The target is a flavin reductase family protein from Eubacteriales. Its site combines a helical patch bearing lysines, strands and loops with exposed tryptophans, and a proline beside acidic residues.

Target sequence: MLKKIDVKELHENPFTLIGDDWALLGAGDKDKFNSMTVSWGGVGILWKNPVTTVYVRQSRYTKEFMDNNEYYTLTFLKDGHKKELTLLGTKSGRDIDKMNDSGLTPIEVENGITYEEAKLVFVCRKLFKNDLLKEQFVDESVFDACYPDADDFHTMYIGEITACYISE

Starting binder, a helical minibinder of 88 residues: QESLEDQLERLAEEVREKLAEAGSVSEMQEVVREALEEVVELLEENGVDVSDDFGEFMDALFQIAMNVAGDDSEARRKVRGAFNSLFQ

Backbone model:
């Protein structure tokens, strides 16, 4: 069962939580929902709000959901779900029903869809988005490494964490 | 019956062949994504939980890709780009 907490009660290391454990970026409602596995992101304080930062390639189906919904969720799963994270990171919601065929159990929270298997959930209200553009890279080698074909850039989204849940 | 090790070695050879023909980051990522799906399926069919060793499989796929790239600095850069953004 998910319990609402203050984000300042968290003891997780965001580098391992995001970079190693990964998250599910979800957007939409019970009638039309999509999610994707992400291994990039951040948490912090911006404009005096606790925020998350997420990145979505322009070609991903999830971009459509991110652009057309006010809220998104970041869901961090309990141990033992790397199979589901791999599936949700490698298959497009265009090709499979991520609501029913993910191996996870979707549940509703206020302003979002998450999963029963979650250990930690951020419900986020979009505040800002911006495309990562070539001319903005101070270290051009980062751009060259990440976008060697000079296409399919990421859109960065920043969202206020409006609710934080942990599993009991 | 073919062992899990033999199945994984055959998959590694298929990945190597497909990566040798991949010309873009997007093509490399598709090969790697398909390989990860097959690894998960093979491990489940053999009763093995992928969660404990996922990083090792990612490292193995990266090494296959770097071996295919060899000493070609542009190809190696594309490999690093592909793996850096694989789930983004």

All structures and outcomes here are computed predictions and may not reflect real binding. Each mutant is made from, and compared with, the best design so far, called the template.

## Mutant 1

Binder F87, in the C-terminal loop, rests against target W22, G89 and T90. Does F87E affect binding?

Result: It seems to: predicted binding weakens, and no reliable bound arrangement emerges. A charged carboxylate is probably a poor replacement for a ring lying against tryptophan.

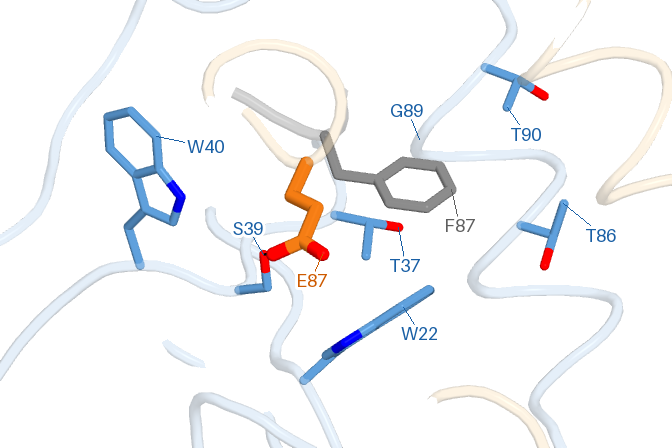
F87E near target W22, G89 and T90, with the old side chain gray, the new one orange and target residues blue. Only one of the repeated predictions is pictured each time, with dashes for its possible hydrogen bonds; some don't hold up in repeat predictions, and the text doesn't count them.

## Mutant 2

Binder E44, in helix 2, forms a salt bridge with target K83, loop residue S51 grazes target G80 and K82, and F87 meets target W22. Is E44R/S51R/F87T stronger or weaker than the template?

Result: Weaker, by prediction, with no dependable placement. Arginines facing lysines and the missing ring are all plausible causes.

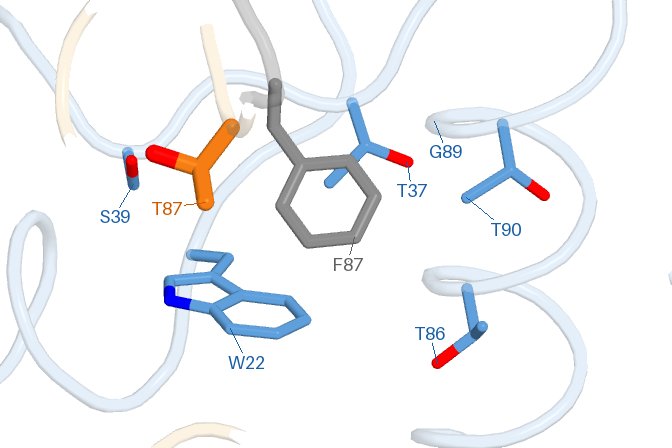
F87T near target W22, G89 and T90.

## Mutant 3

Binder V40 touches target K83 and T86, F54 in helix 3 touches target W22, K82 and T86, and K78 in helix 4 pairs with target D149. Does V40H/F54S/K78L make the binder stick better?

Result: No, predicted binding is worse, and the docking is uncertain. Lost aromatic packing and a lost salt bridge may both contribute.

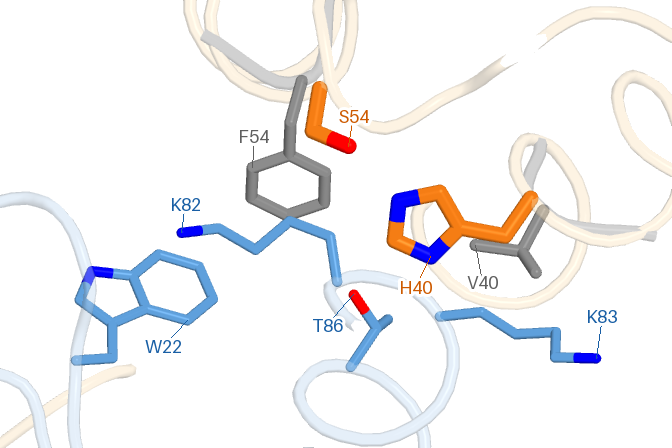
F54S and V40H, laid onto the template's pose, with target W22, K82, K83 and T86.

## Mutant 4

Binder S51 skims target G80 and K82, while N84 in helix 4 makes a backbone hydrogen bond to target W40. Is S51D/N84F worth synthesizing for tighter binding?

Result: Likely so; predicted binding improves, and this becomes the template. D51 nestles against target G80 and K82, hydrogen-bonding to the latter's backbone, and F84 packs against target W40 and C146. Either gain could outweigh the contacts lost with target D144 and A145.

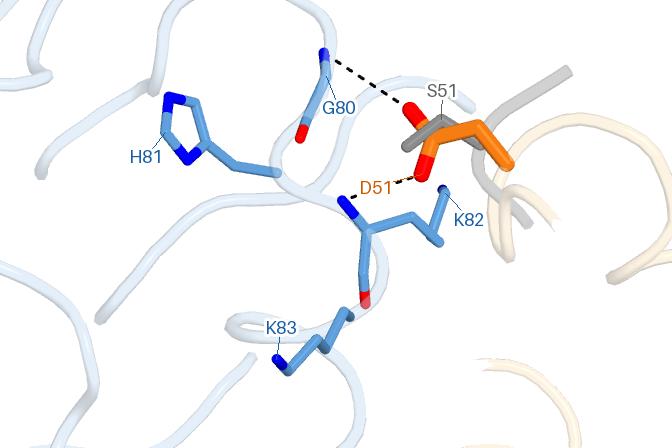
S51D beside target G80, H81, K82 and K83.

## Mutant 5

Binder R33, in helix 2, touches target T90 and lies near the like-charged target R60. Terminal Q88 packs against target V38, W40 and H154 and hydrogen-bonds to the backbone of target S39, W40, Y55 and R57. Is R33M/Q88K a better binder?

Result: No, it is predicted to be poorer, with no clear binding mode. Lysine probably cannot reproduce the amide's hydrogen bonds, though R33M may share the blame.

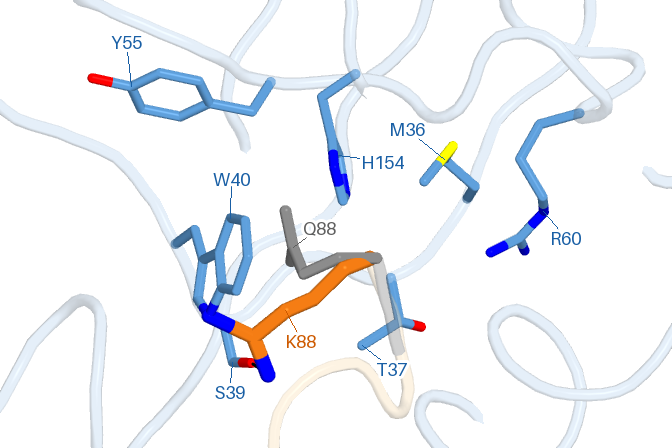
Q88K among target S39, W40, Y55 and H154.

## Mutant 6

Binder G81, in helix 4, only brushes target A145, C146 and P148. Would G81A be a gain or a loss?

Result: A predicted gain, and it is carried forward. The new methyl group fits against target C146 and P148, probably filling a small gap; alanine also favors helix more than glycine does. Elsewhere, binder D51 gains a hydrogen bond to the target H81 backbone, while F87 leaves target T90.

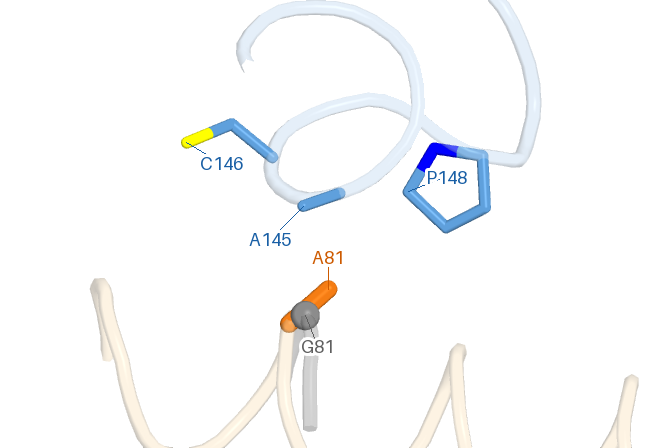
G81A facing target A145, C146 and P148.

## Mutant 7

Binder F87 now lies against target W22 and G89. Does F87I affect binding?

Result: Apparently so: modelled binding weakens. I87 keeps target W22, adds T37 and makes a backbone hydrogen bond to R60, but loses G89. Binder V25, L36 and V40 also shed contacts. Hydrophobicity alone seems insufficient, suggesting that the flat ring matters.

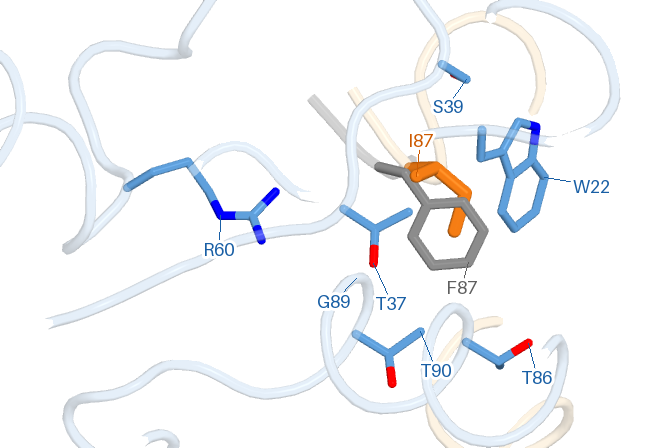
F87I with target W22, T37, R60 and G89.

## Mutant 8

Binder L36, in helix 2, touches target T90, and F54 spans target W22, K82 and T86. Is L36P/F54L stronger or weaker than the template?

Result: Much weaker, as predicted binding goes. P36 still touches target T90, but L54 retains only W22, and contacts loosen at target K83, L87 and P148 despite gains elsewhere. Proline may distort the helix, and leucine covers less surface than phenylalanine.

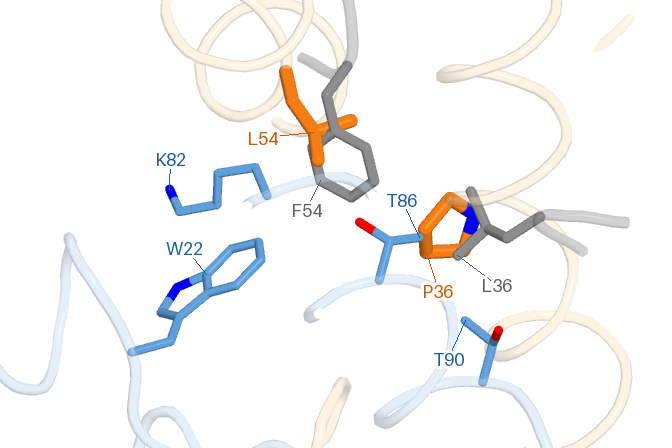
F54L and L36P with target W22, K82, T86 and T90.

## Mutant 9

Binder R33 touches target T90, D51 hydrogen-bonds to the backbone of target H81 and K82, and K78 contacts target P148 and D149. Does R33V/D51G/K78R make the binder stick better?

Result: No, predicted binding is far worse, with no trustworthy complex. Glycine removes the carboxylate that suits those backbone groups, a plausible cause, but the substitutions cannot be separated.

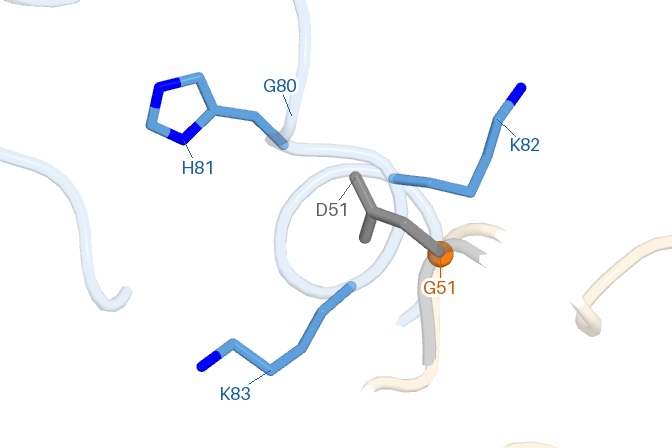
D51G, laid onto the template's pose, beside target G80, H81 and K82.

## Mutant 10

Binder K78 lies along target P148 and forms a salt bridge with target D149, while loop residue L86 just reaches target R60. Is K78N/L86R worth making for tighter binding?

Result: No, it is expected to bind much worse, and its placement is unresolved. Asparagine cannot form the salt bridge, and R86 may repel target R60.

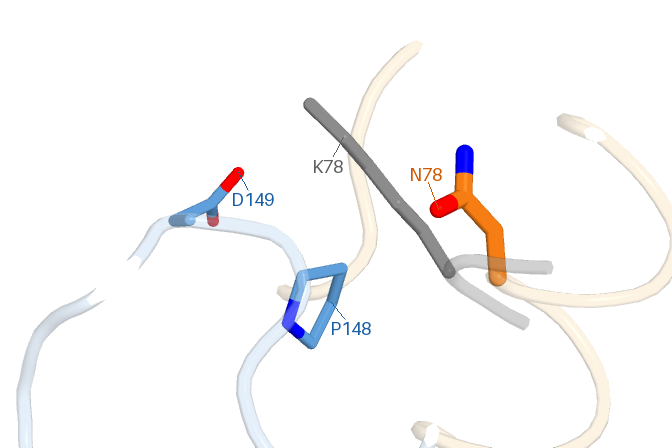
K78N near target P148 and D149.

## Mutant 11

Binder E37, in helix 2, touches target T90 and K91 and hydrogen-bonds to the K91 backbone. Binder Q88 holds the target backbone around S39, W40, Y55 and R57. Is E37Y/Q88N a better binder?

Result: Yes, by prediction, and it becomes the template. Y37 packs against target L87 and K91, while binder E34 gains a salt bridge to that lysine. N88 loses target Y55 but keeps hydrogen bonds to S39, W40 and R57 and adds one to the S39 side chain. The new ring, the shorter amide or both may be responsible.

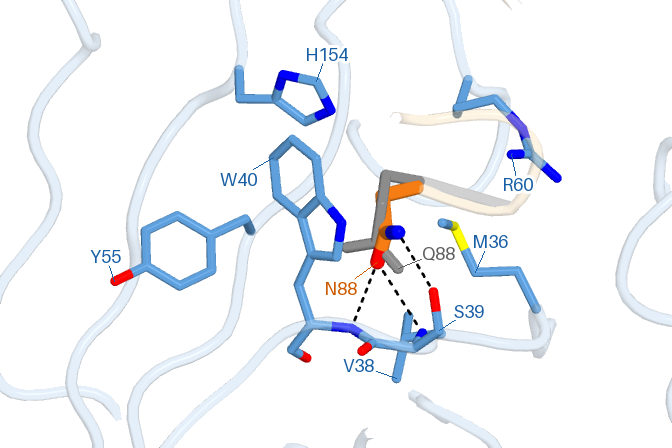
Q88N among target V38, S39, W40 and H154.

## Mutant 12

Binder V40, in helix 2, sits against target K83 and T86. Would V40I be a gain or a loss?

Result: A predicted loss. I40 touches the same residues, so its own contacts do not explain the drop. Binder D51 loses target G80, hinting that the added bulk shifts the fit.

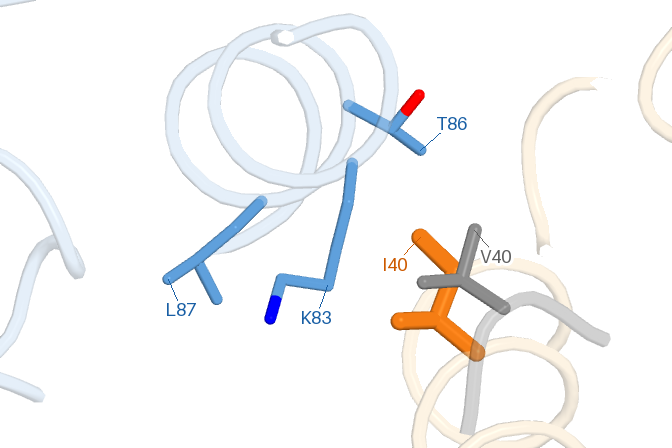
V40I near target K83, T86 and L87.

## Mutant 13

Binder E44 both packs against target K83 and pairs with its charge. Does E44L affect binding?

Result: It doesn't appear to; predicted binding is about the same, and the template stays. L44 keeps the packing without the salt bridge, suggesting that this charge pair is dispensable.

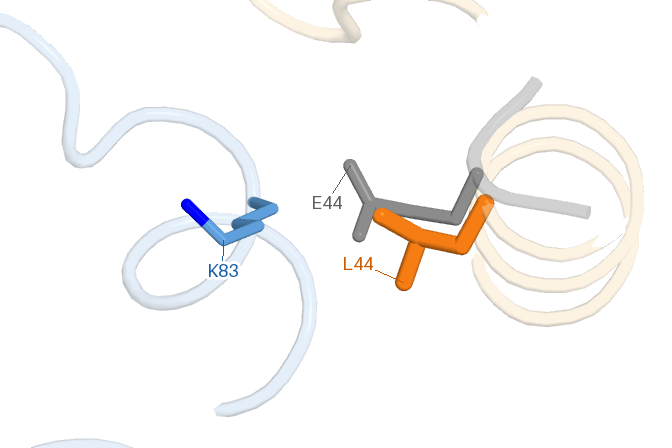
E44L beside target K83.

## Mutant 14

Binder E34 forms a salt bridge with target K91, and V40 meets target K83 and T86. Is E34V/V40I stronger or weaker than the template?

Result: Weaker in the prediction. V34 loses the bridge and merely grazes target T90, while I40 keeps the same neighbors. Since V40I alone is unfavorable, the cost of E34V remains unclear.

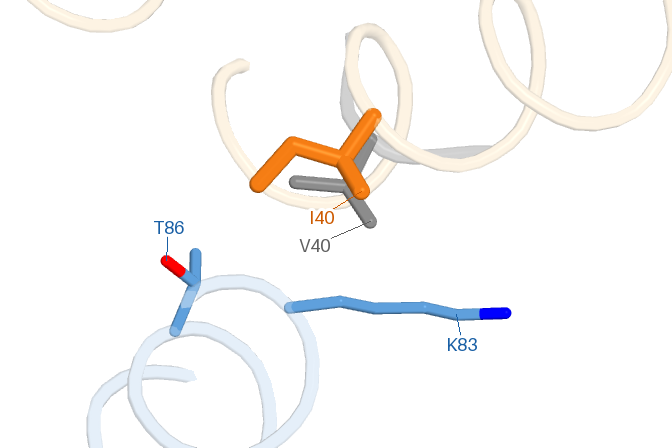
V40I against target K83 and T86.

## Mutant 15

Binder Q29, in helix 2, skims target R57, and loop residue V50 touches target K82. Binder S85, ending helix 4, touches target W40 and hydrogen-bonds to R57. Does Q29M/V50P/S85G make the binder stick better?

Result: Yes, predicted binding improves, and all three substitutions are kept. M29 packs along target R57, G85 hydrogen-bonds to that arginine through its backbone, and P50 makes little contact. A closer fit around the arginine or a stiffer loop could explain the gain.

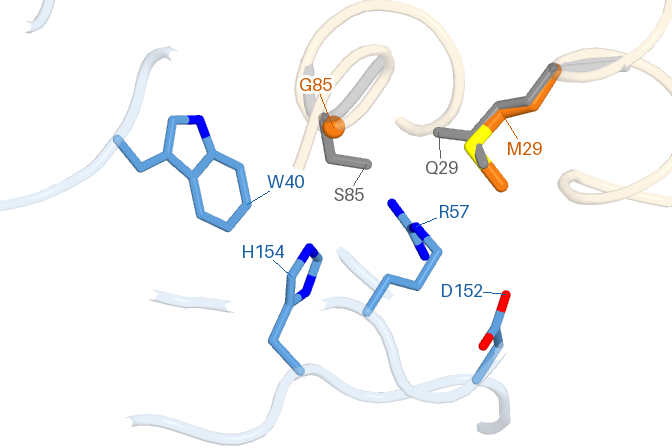
S85G and Q29M with target W40, R57, D152 and H154.

## Mutant 16

Binder V25, in helix 2, packs against target P148 and makes a backbone hydrogen bond to D149; V40 touches target K83 and T86. Is V25K/V40I worth synthesizing for tighter binding?

Result: No, it is predicted to bind far worse. K25 gains a salt bridge with target D152 but gives up the old contacts and approaches the positive target R57. I40 trades target T86 for K82. Lost packing and repulsion probably add to the isoleucine's cost.

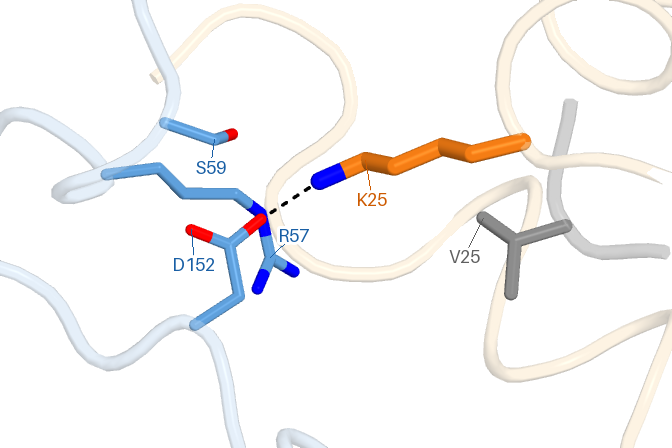
V25K, with the old binder laid onto the new pose, near target R57, S59 and D152.

## What the target wants

Mutant 15 is the best design, carrying Q29M, E37Y, V50P, S51D, G81A, N84F, S85G and Q88N. Its modelled interface is confident, and its predicted binding is far better than the starting binder's.

Final sequence: QESLEDQLERLAEEVREKLAEAGSVSEMMEVVREALYEVVELLEENGVDPDDDFGEFMDALFQIAMNVAGDDSEARRKVRAAFFGLFN

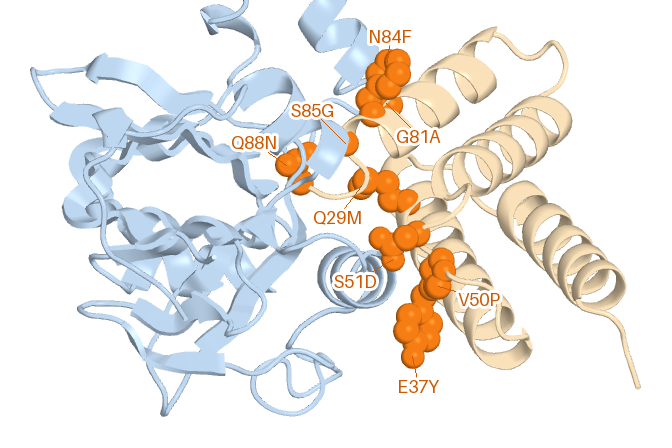
The final complex, with the target pale blue, the binder pale orange and side chains that differ from the start as orange spheres.

Substitutions made singly give the clearest guidance. The predictions favor phenylalanine at binder 87 against target W22, alanine at binder 81 against target C146 and P148, and valine over isoleucine at binder 40. Binder 44 accepts glutamate or leucine.

Combined substitutions suggest, less firmly, an aspartate at binder 51 for the target G80–K82 backbone and a short amide at binder 88 for target S39 and W40. They also favor binder F54 by target W22, Y37 by target L87 and K91, F84 by target W40, M29 and G85 by target R57, and V25 and K78 by target P148 and D149.

The predictions argue against removing the rings at binder 54 and 87, putting proline within helix 2, or adding positive charge near target R57, R60, K82 and K83.